User: Which surface does this nanobody cover on its target, a RelE/ParE family toxin from a Campylobacterales type II toxin-antitoxin system?

Target: MQILKTTRFLEELEVILDFIAQDSLTQALLFFDKLDEVIFSLPDMPFKCRQSTKSNDANVRDLIFHGYVIPYRINHMKDRLEIIGIFSENEWGI

Starting nanobody: QVQLQESGGGLVQPGGSLRLSCAASGFTISSYSMYWVRQAPEKGLEWVSTIDRRNGETYYKDSVKGRFTVSRDNAKNTLYLQMNSLKPEDAAQYYCATLFLTRLSLIDYRGQGTQVTVSS

Predicted starting complex, target first:
Amino acid sequence: MQILKTTRFLEELEVILDFIAQDSLTQALLFFDKLDEVIFSLPDMPFKCRQSTKSNDANVRDLIFHGYVIPYRINHMKDRLEIIGIFSENEWGI
Amino acid sequence: QVQLQESGGGLVQPGGSLRLSCAASGFTISSYSMYWVRQAPEKGLEWVSTIDRRNGETYYKDSVKGRFTVSRDNAKNTLYLQMNSLKPEDAAQYYCATLFLTRLSLIDYRGQGTQVTVSS
């Protein structure tokens, strides 16, 4: 099962990386490396994360990473995981 | 091939001014957030300033606010750092930097740096 990082995810991730880089470029690189490692582990257990609270589709799951929500879709027809976006949990009103 | 080359460093007295330049090739600087970072002896790499790709907003470390100005000339594909009211604590090797995000990786590009020395 392959990973597809959508354009929306990459655009949203850039905003987060820019924010972190204002404190430390090293921390931005570490954040990316750790996030990417977790994303690439998802095909091993695609349903391990909770169903997305913004979708009635059981194939849309939310990965939680260091206060960020990463929604992804399990696409069985195309044999891939589609990483839809990334945003702060504060944007959920928590 | 992505390259960044800093210039404009030198020796100045306290209160003096310098303008650093960062010539970029292999990419368009207006499409990426650009950073100025510096490294002094016995100190780690320190963020100084950002110009944001999305809207051109500028951000500064508190200790340089009001003294330093980051800007870019898109026609020359060049980033600048105007440094005024220089202090001994500003002495460092200055680098311009960017982060390239692809679907596969995040890549840190920096130049060779330019030295700023502040002495009485």

Reply: It covers a mostly helical face, where the target's hydrophobic L10, L13, L17, L25, L29 and F32 lie beside polar E14, D18 and Q22. All structures and outcomes here are computed predictions, untested by experiment. Numbering is sequential along each chain, with no antibody scheme. Each step modifies the baseline, the best design so far.

User: What does L101R/R103W do?

Reply: It is predicted to diminish binding. In the baseline's CDR3, L101 nestles among target L10, L13, E14, L17 and F32, while R103 hydrogen-bonds to target K5 and T7. The variant has no reliable placement, plausibly because a charge suits that greasy patch poorly.

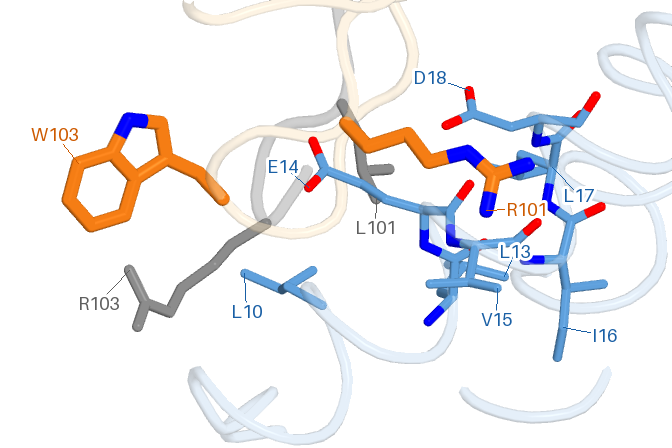
L101R/R103W overlaid on the baseline pose near target L10, L13 and L17, with old side chains gray, new ones orange and target residues blue. In every panel, a dashed line is a polar contact in that particular model; the text counts only contacts that most of the models share.

User: And R53K/R103L?

Reply: This is a poorer predicted binder, with an uncertain pose. R53, in CDR2, forms a salt bridge with target E14. Lysine keeps that charge, but leucine at 103 cannot make arginine's side-chain hydrogen bonds. Either change could be responsible.

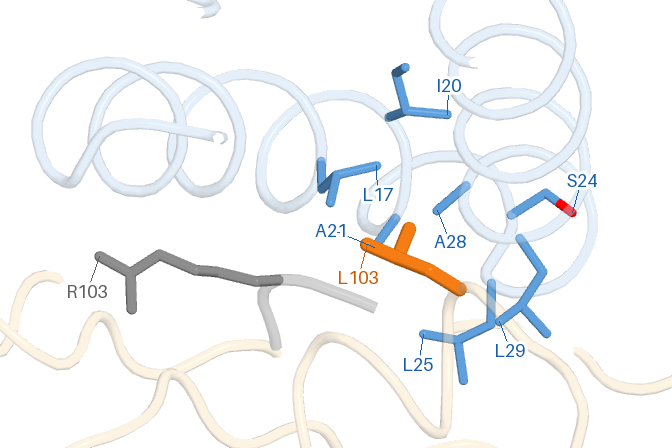
R103L overlaid on the baseline pose, with target L17, A21, L25 and L29.

User: What about L101F/R103Y?

Reply: It is inferior by the score. Phenylalanine keeps position 101 hydrophobic but may crowd the patch around target L13, and tyrosine may miss arginine's bonds to target K5 and T7. Without a dependable pose, both ideas are inferences.

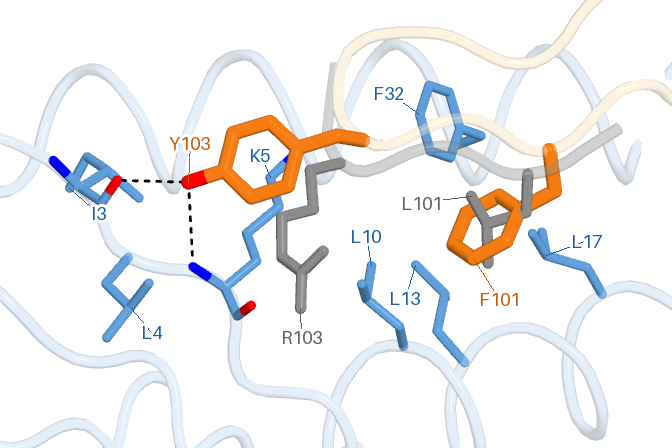
L101F/R103Y with target K5, L10, L13, L17 and F32.

User: How does D52Q/L106G fare?

Reply: It is expected to reduce affinity. CDR2's D52 has no stable contact, whereas CDR3's L106 rests against target L17, L29 and F32. Glycine removes that side chain and loosens the backbone, which may explain why no clear pose emerges.

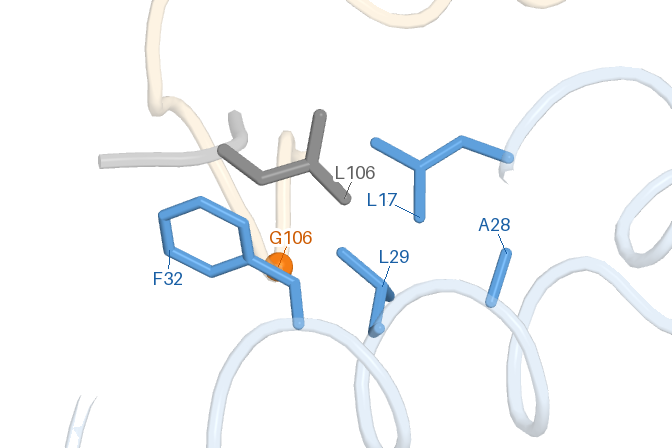
L106G overlaid on the baseline pose, with target L17, L29 and F32.

User: And R103V/S105M?

Reply: The pair is predicted to diminish binding and leaves the placement unclear. Valine lacks the reach and polar groups that R103 offers target K5 and T7. Binder S105 only grazes target F32, and methionine might not fit there.

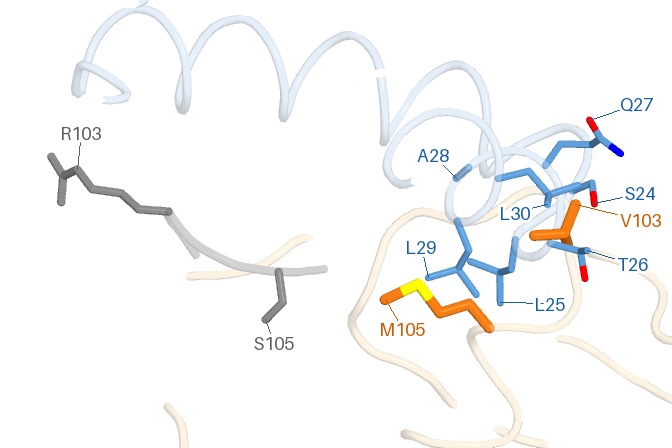
R103V/S105M overlaid on the baseline pose, with target L25, A28 and L29.

User: What comes of F100V/L106V?

Reply: It is a poorer predicted binder, without a trustworthy pose. Valine may fall short of target L17, L29 and F32, which L106 reaches. Binder F100 makes no consistent contact, though it could help shape CDR3.

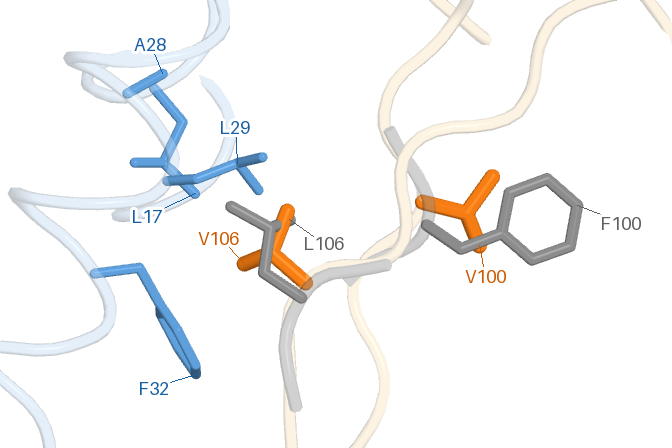
F100V/L106V with target L17, A28, L29 and F32.

User: What about R53H/L106Y?

Reply: By the score it is inferior. Histidine, mostly neutral, probably gives up the salt bridge to target E14, and tyrosine brings bulk and a hydroxyl to leucine's hydrophobic site. The new contacts are too uncertain to describe.

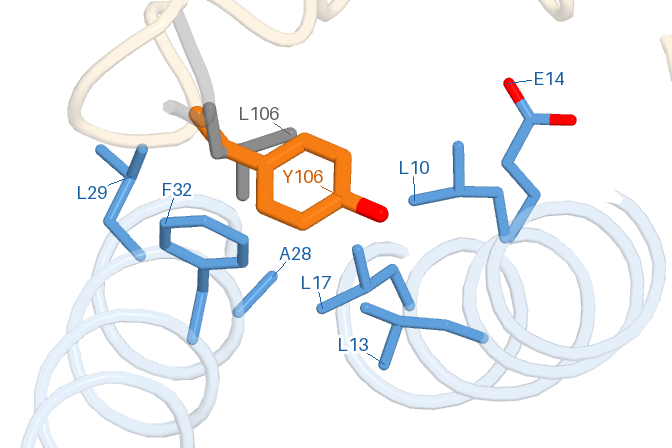
L106Y overlaid on the baseline pose, with target L17, L29 and F32.

User: And S31D/D108E?

Reply: It is predicted to boost binding greatly and becomes the baseline. Position 31, in CDR1, has no stable contact before or after, and CDR3's 108 leans on target L29 as either acid. Glutamate's extra methylene might pack more comfortably, but the contacts do not explain so large a gain, and neither change is isolated.

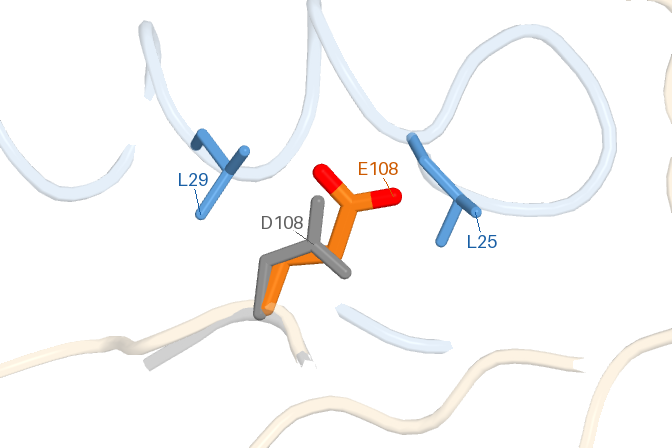
D108E with target L25 and L29.

User: What does Y35H/L101R do?

Reply: It is expected to reduce affinity. CDR1's Y35 hydrogen-bonds to target D18 and lies against A21 and L25. The variant sits differently: its H35 meets target L29, while its R101 touches target L30 and K34 and forms salt bridges with D33 and E37. Those new pairings apparently fail to repay what is lost at the hydrophobic patch and D18.

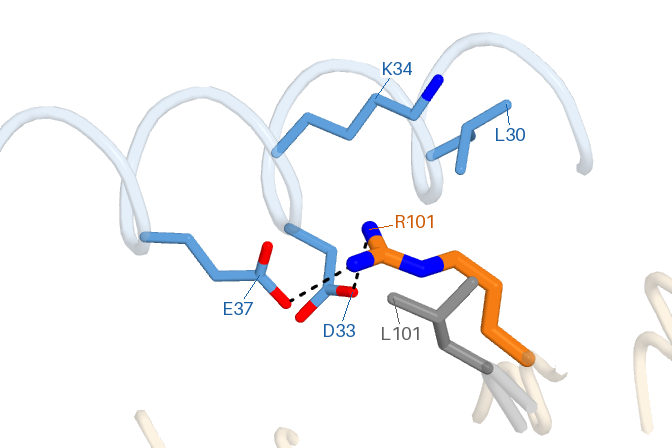
L101R with target L30, D33, K34 and E37, the old binder overlaid on the new pose.

User: How about S33A/Y35F?

Reply: This is a far poorer predicted binder, with no settled pose. In the baseline, CDR1's S33 and Y35 both hydrogen-bond to target D18. Each change deletes only a hydroxyl, suggesting that these bonds to the carboxylate matter, though their separate worth is unknown.

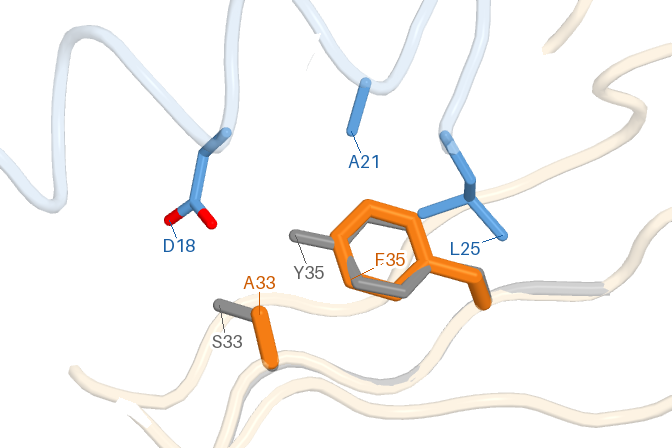
S33A/Y35F overlaid on the baseline pose, with target D18, A21 and L25.

User: And L101N/L104W?

Reply: It is predicted to diminish binding sharply. The pose shifts, and N101 merely brushes target L30 and K34, away from leucine's site. Binder L104 skims target K5, F32 and D36, while W104 finds no lasting partner. Polar asparagine is probably a poor match for the patch L101 fills.

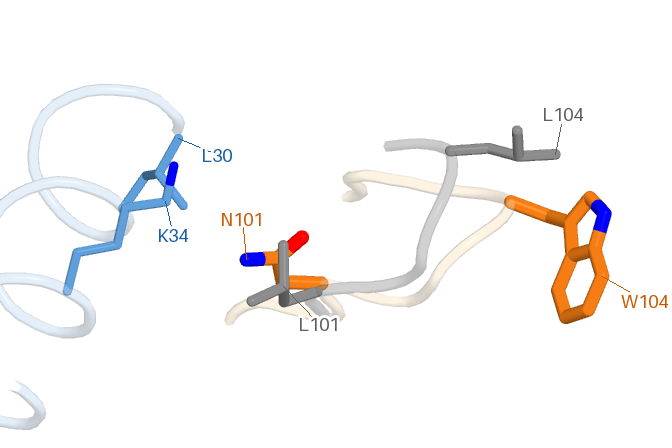
L101N/L104W with target L30 and K34, the old binder overlaid on the new pose.

User: What happens with T50F/L106V?

Reply: It is far inferior by the score and cannot be placed reliably. CDR2's T50 just reaches target Q22, where a phenyl ring may be too large. Valine again shortens the side chain facing target L17, L29 and F32, though again alongside another change.

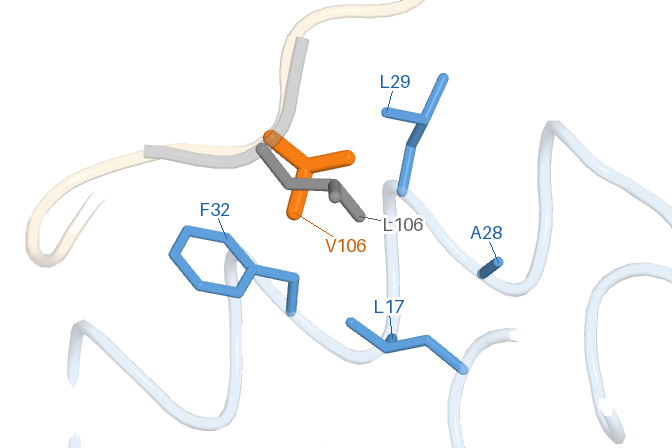
L106V overlaid on the baseline pose, with target L17, L29 and F32.

User: And Y59R/E108F?

Reply: The pair is expected to reduce affinity. CDR2's position 59 lies against target Q22 with either side chain, and F108 keeps target L29 while adding L25. The contacts do not explain the loss, but they show that added hydrophobic contact need not improve a prediction.

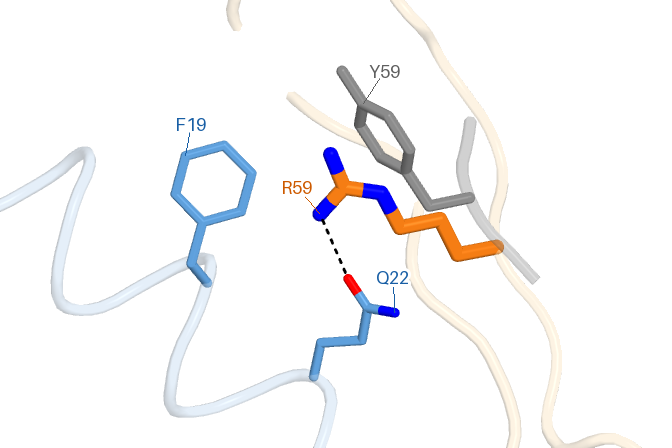
Y59R with target F19 and Q22.

User: What about R53N/R54H?

Reply: It is a much poorer predicted binder, and its pose is unresolved. The baseline's R53 pairs with target E14, and its R54 lightly touches target V15. Losing both CDR2 charges may weaken attraction to this acidic helix.

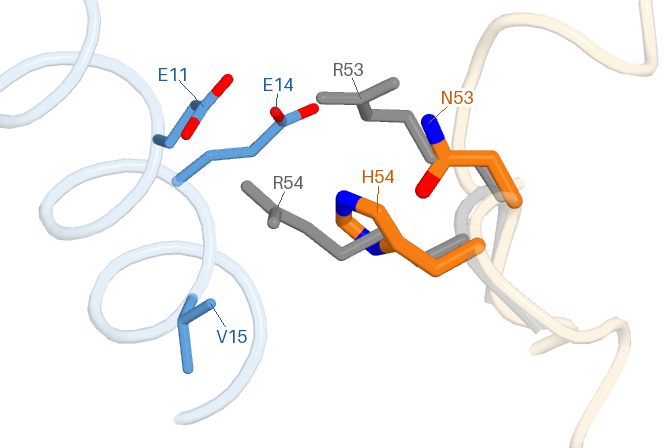
R53N/R54H overlaid on the baseline pose, with target E11, E14 and V15.

User: How does L101R/E108D fare?

Reply: It is expected to reduce affinity greatly, with no convincing pose. Arginine again replaces the leucine in the hydrophobic patch, and position 108, beside target L29, returns to the shorter acid. Both could contribute.

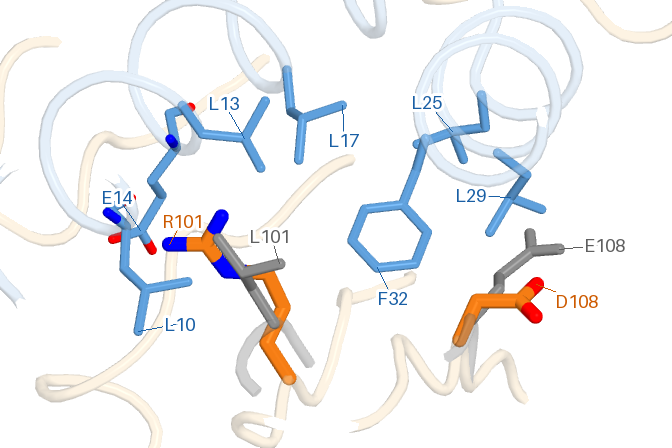
L101R/E108D overlaid on the baseline pose, with target L13, L17, L29 and F32.

User: And R53N/L104R?

Reply: This step is superior by the score and becomes the baseline. N53 loses the salt bridge and only grazes target E14, while binder R54 now settles against target V15. R104 brushes target F32, much as leucine does. The salt bridge is thus dispensable here. The contrast with R53N/R54H could reflect keeping R54, adding R104, or both.

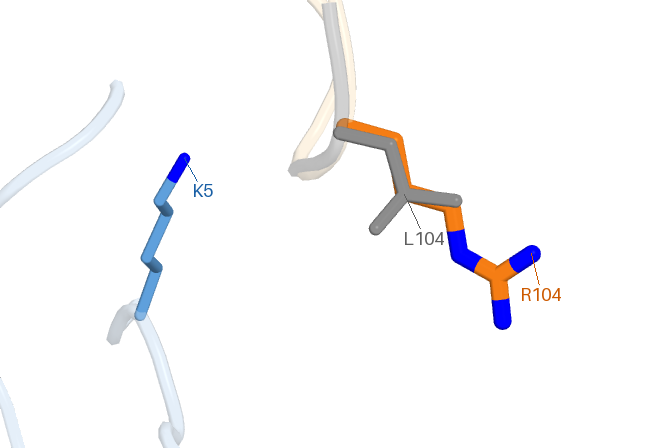
L104R with target K5.

User: What does T102L/S105I do?

Reply: It is predicted to diminish binding substantially, leaving the pose in doubt. The binder's T102 and S105 make only glancing contact with target L10 and F32, respectively. Larger hydrophobic side chains may crowd the interface or distort CDR3.

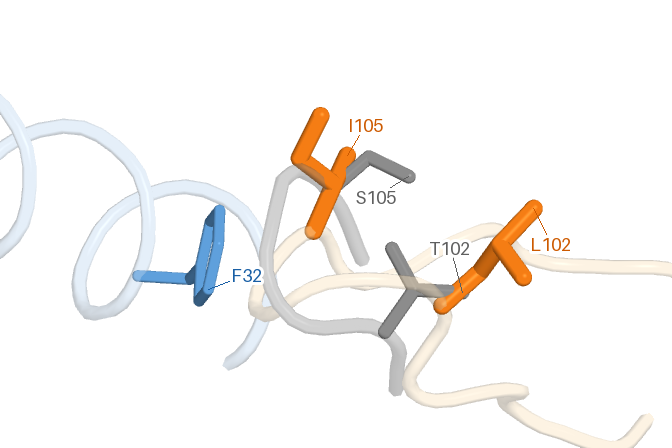
T102L/S105I overlaid on the baseline pose, with target F32.

User: What about D52E/I107T?

Reply: It is expected to enhance affinity and becomes the baseline. Either acid at 52 sits near the like charge of target D18, and CDR3's 107 has no regular contact before or after. Binder R54 also loses its packing against target V15, so the contacts leave this gain unexplained.

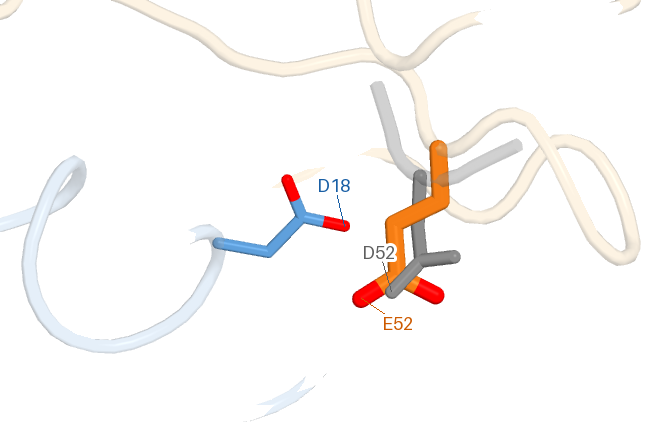
D52E with target D18.

User: And Y35R/R104D?

Reply: It is far inferior by the score. R35 trades tyrosine's hydrogen bond to target D18 for a salt bridge, keeping target A21 but losing L25. D104, like R104, skims target F32 and D36. Elsewhere, binder V37 and W47 lose packing against target L25 and A21, respectively, and binder R103 loses its bond to target T7. The salt bridge seems too little compensation.

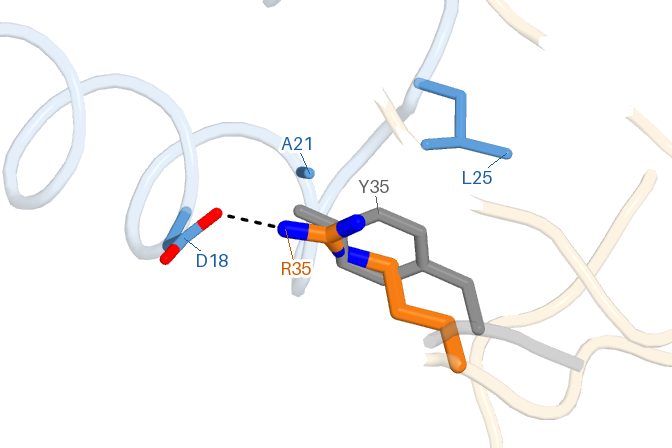
Y35R with target D18, A21 and L25.

User: Which design is best overall?

Reply: The one carrying S31D/D52E/R53N/L104R/I107T/D108E. It is a far better predicted binder than the start, with a confidently modelled interface.

Its sequence: QVQLQESGGGLVQPGGSLRLSCAASGFTISDYSMYWVRQAPEKGLEWVSTIENRNGETYYKDSVKGRFTVSRDNAKNTLYLQMNSLKPEDAAQYYCATLFLTRRSLTEYRGQGTQVTVSS

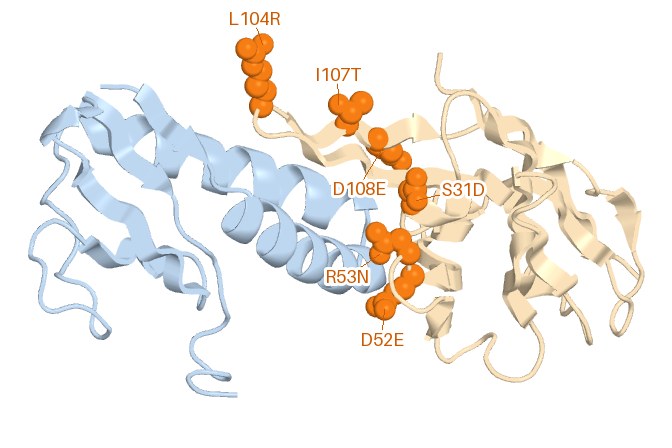
The final complex, with the target pale blue, the binder pale orange and side chains that differ from the start as orange spheres.

User: What does this target want from a binder?

Reply: The predictions favor leucines at binder positions 101 and 106, covering the hydrophobic patch around target L17 and F32, and arginine at 103 to hydrogen-bond with target K5 and T7. They favor hydroxyls at 33 and 35 for target D18, with the Y35 ring against target A21 and L25. Binder V37, W47, Y59, L99 and E108 complete the packing along target A21, Q22, L25 and L29.

They disfavor charged or polar residues at 101, smaller or bulkier ones at 106, hydrophobic or aromatic replacements at 103, and extra bulk at 102 and 105. Because the changes come in pairs, each preference is an inference. The predicted gains all preserve the central contacts and alter positions around them.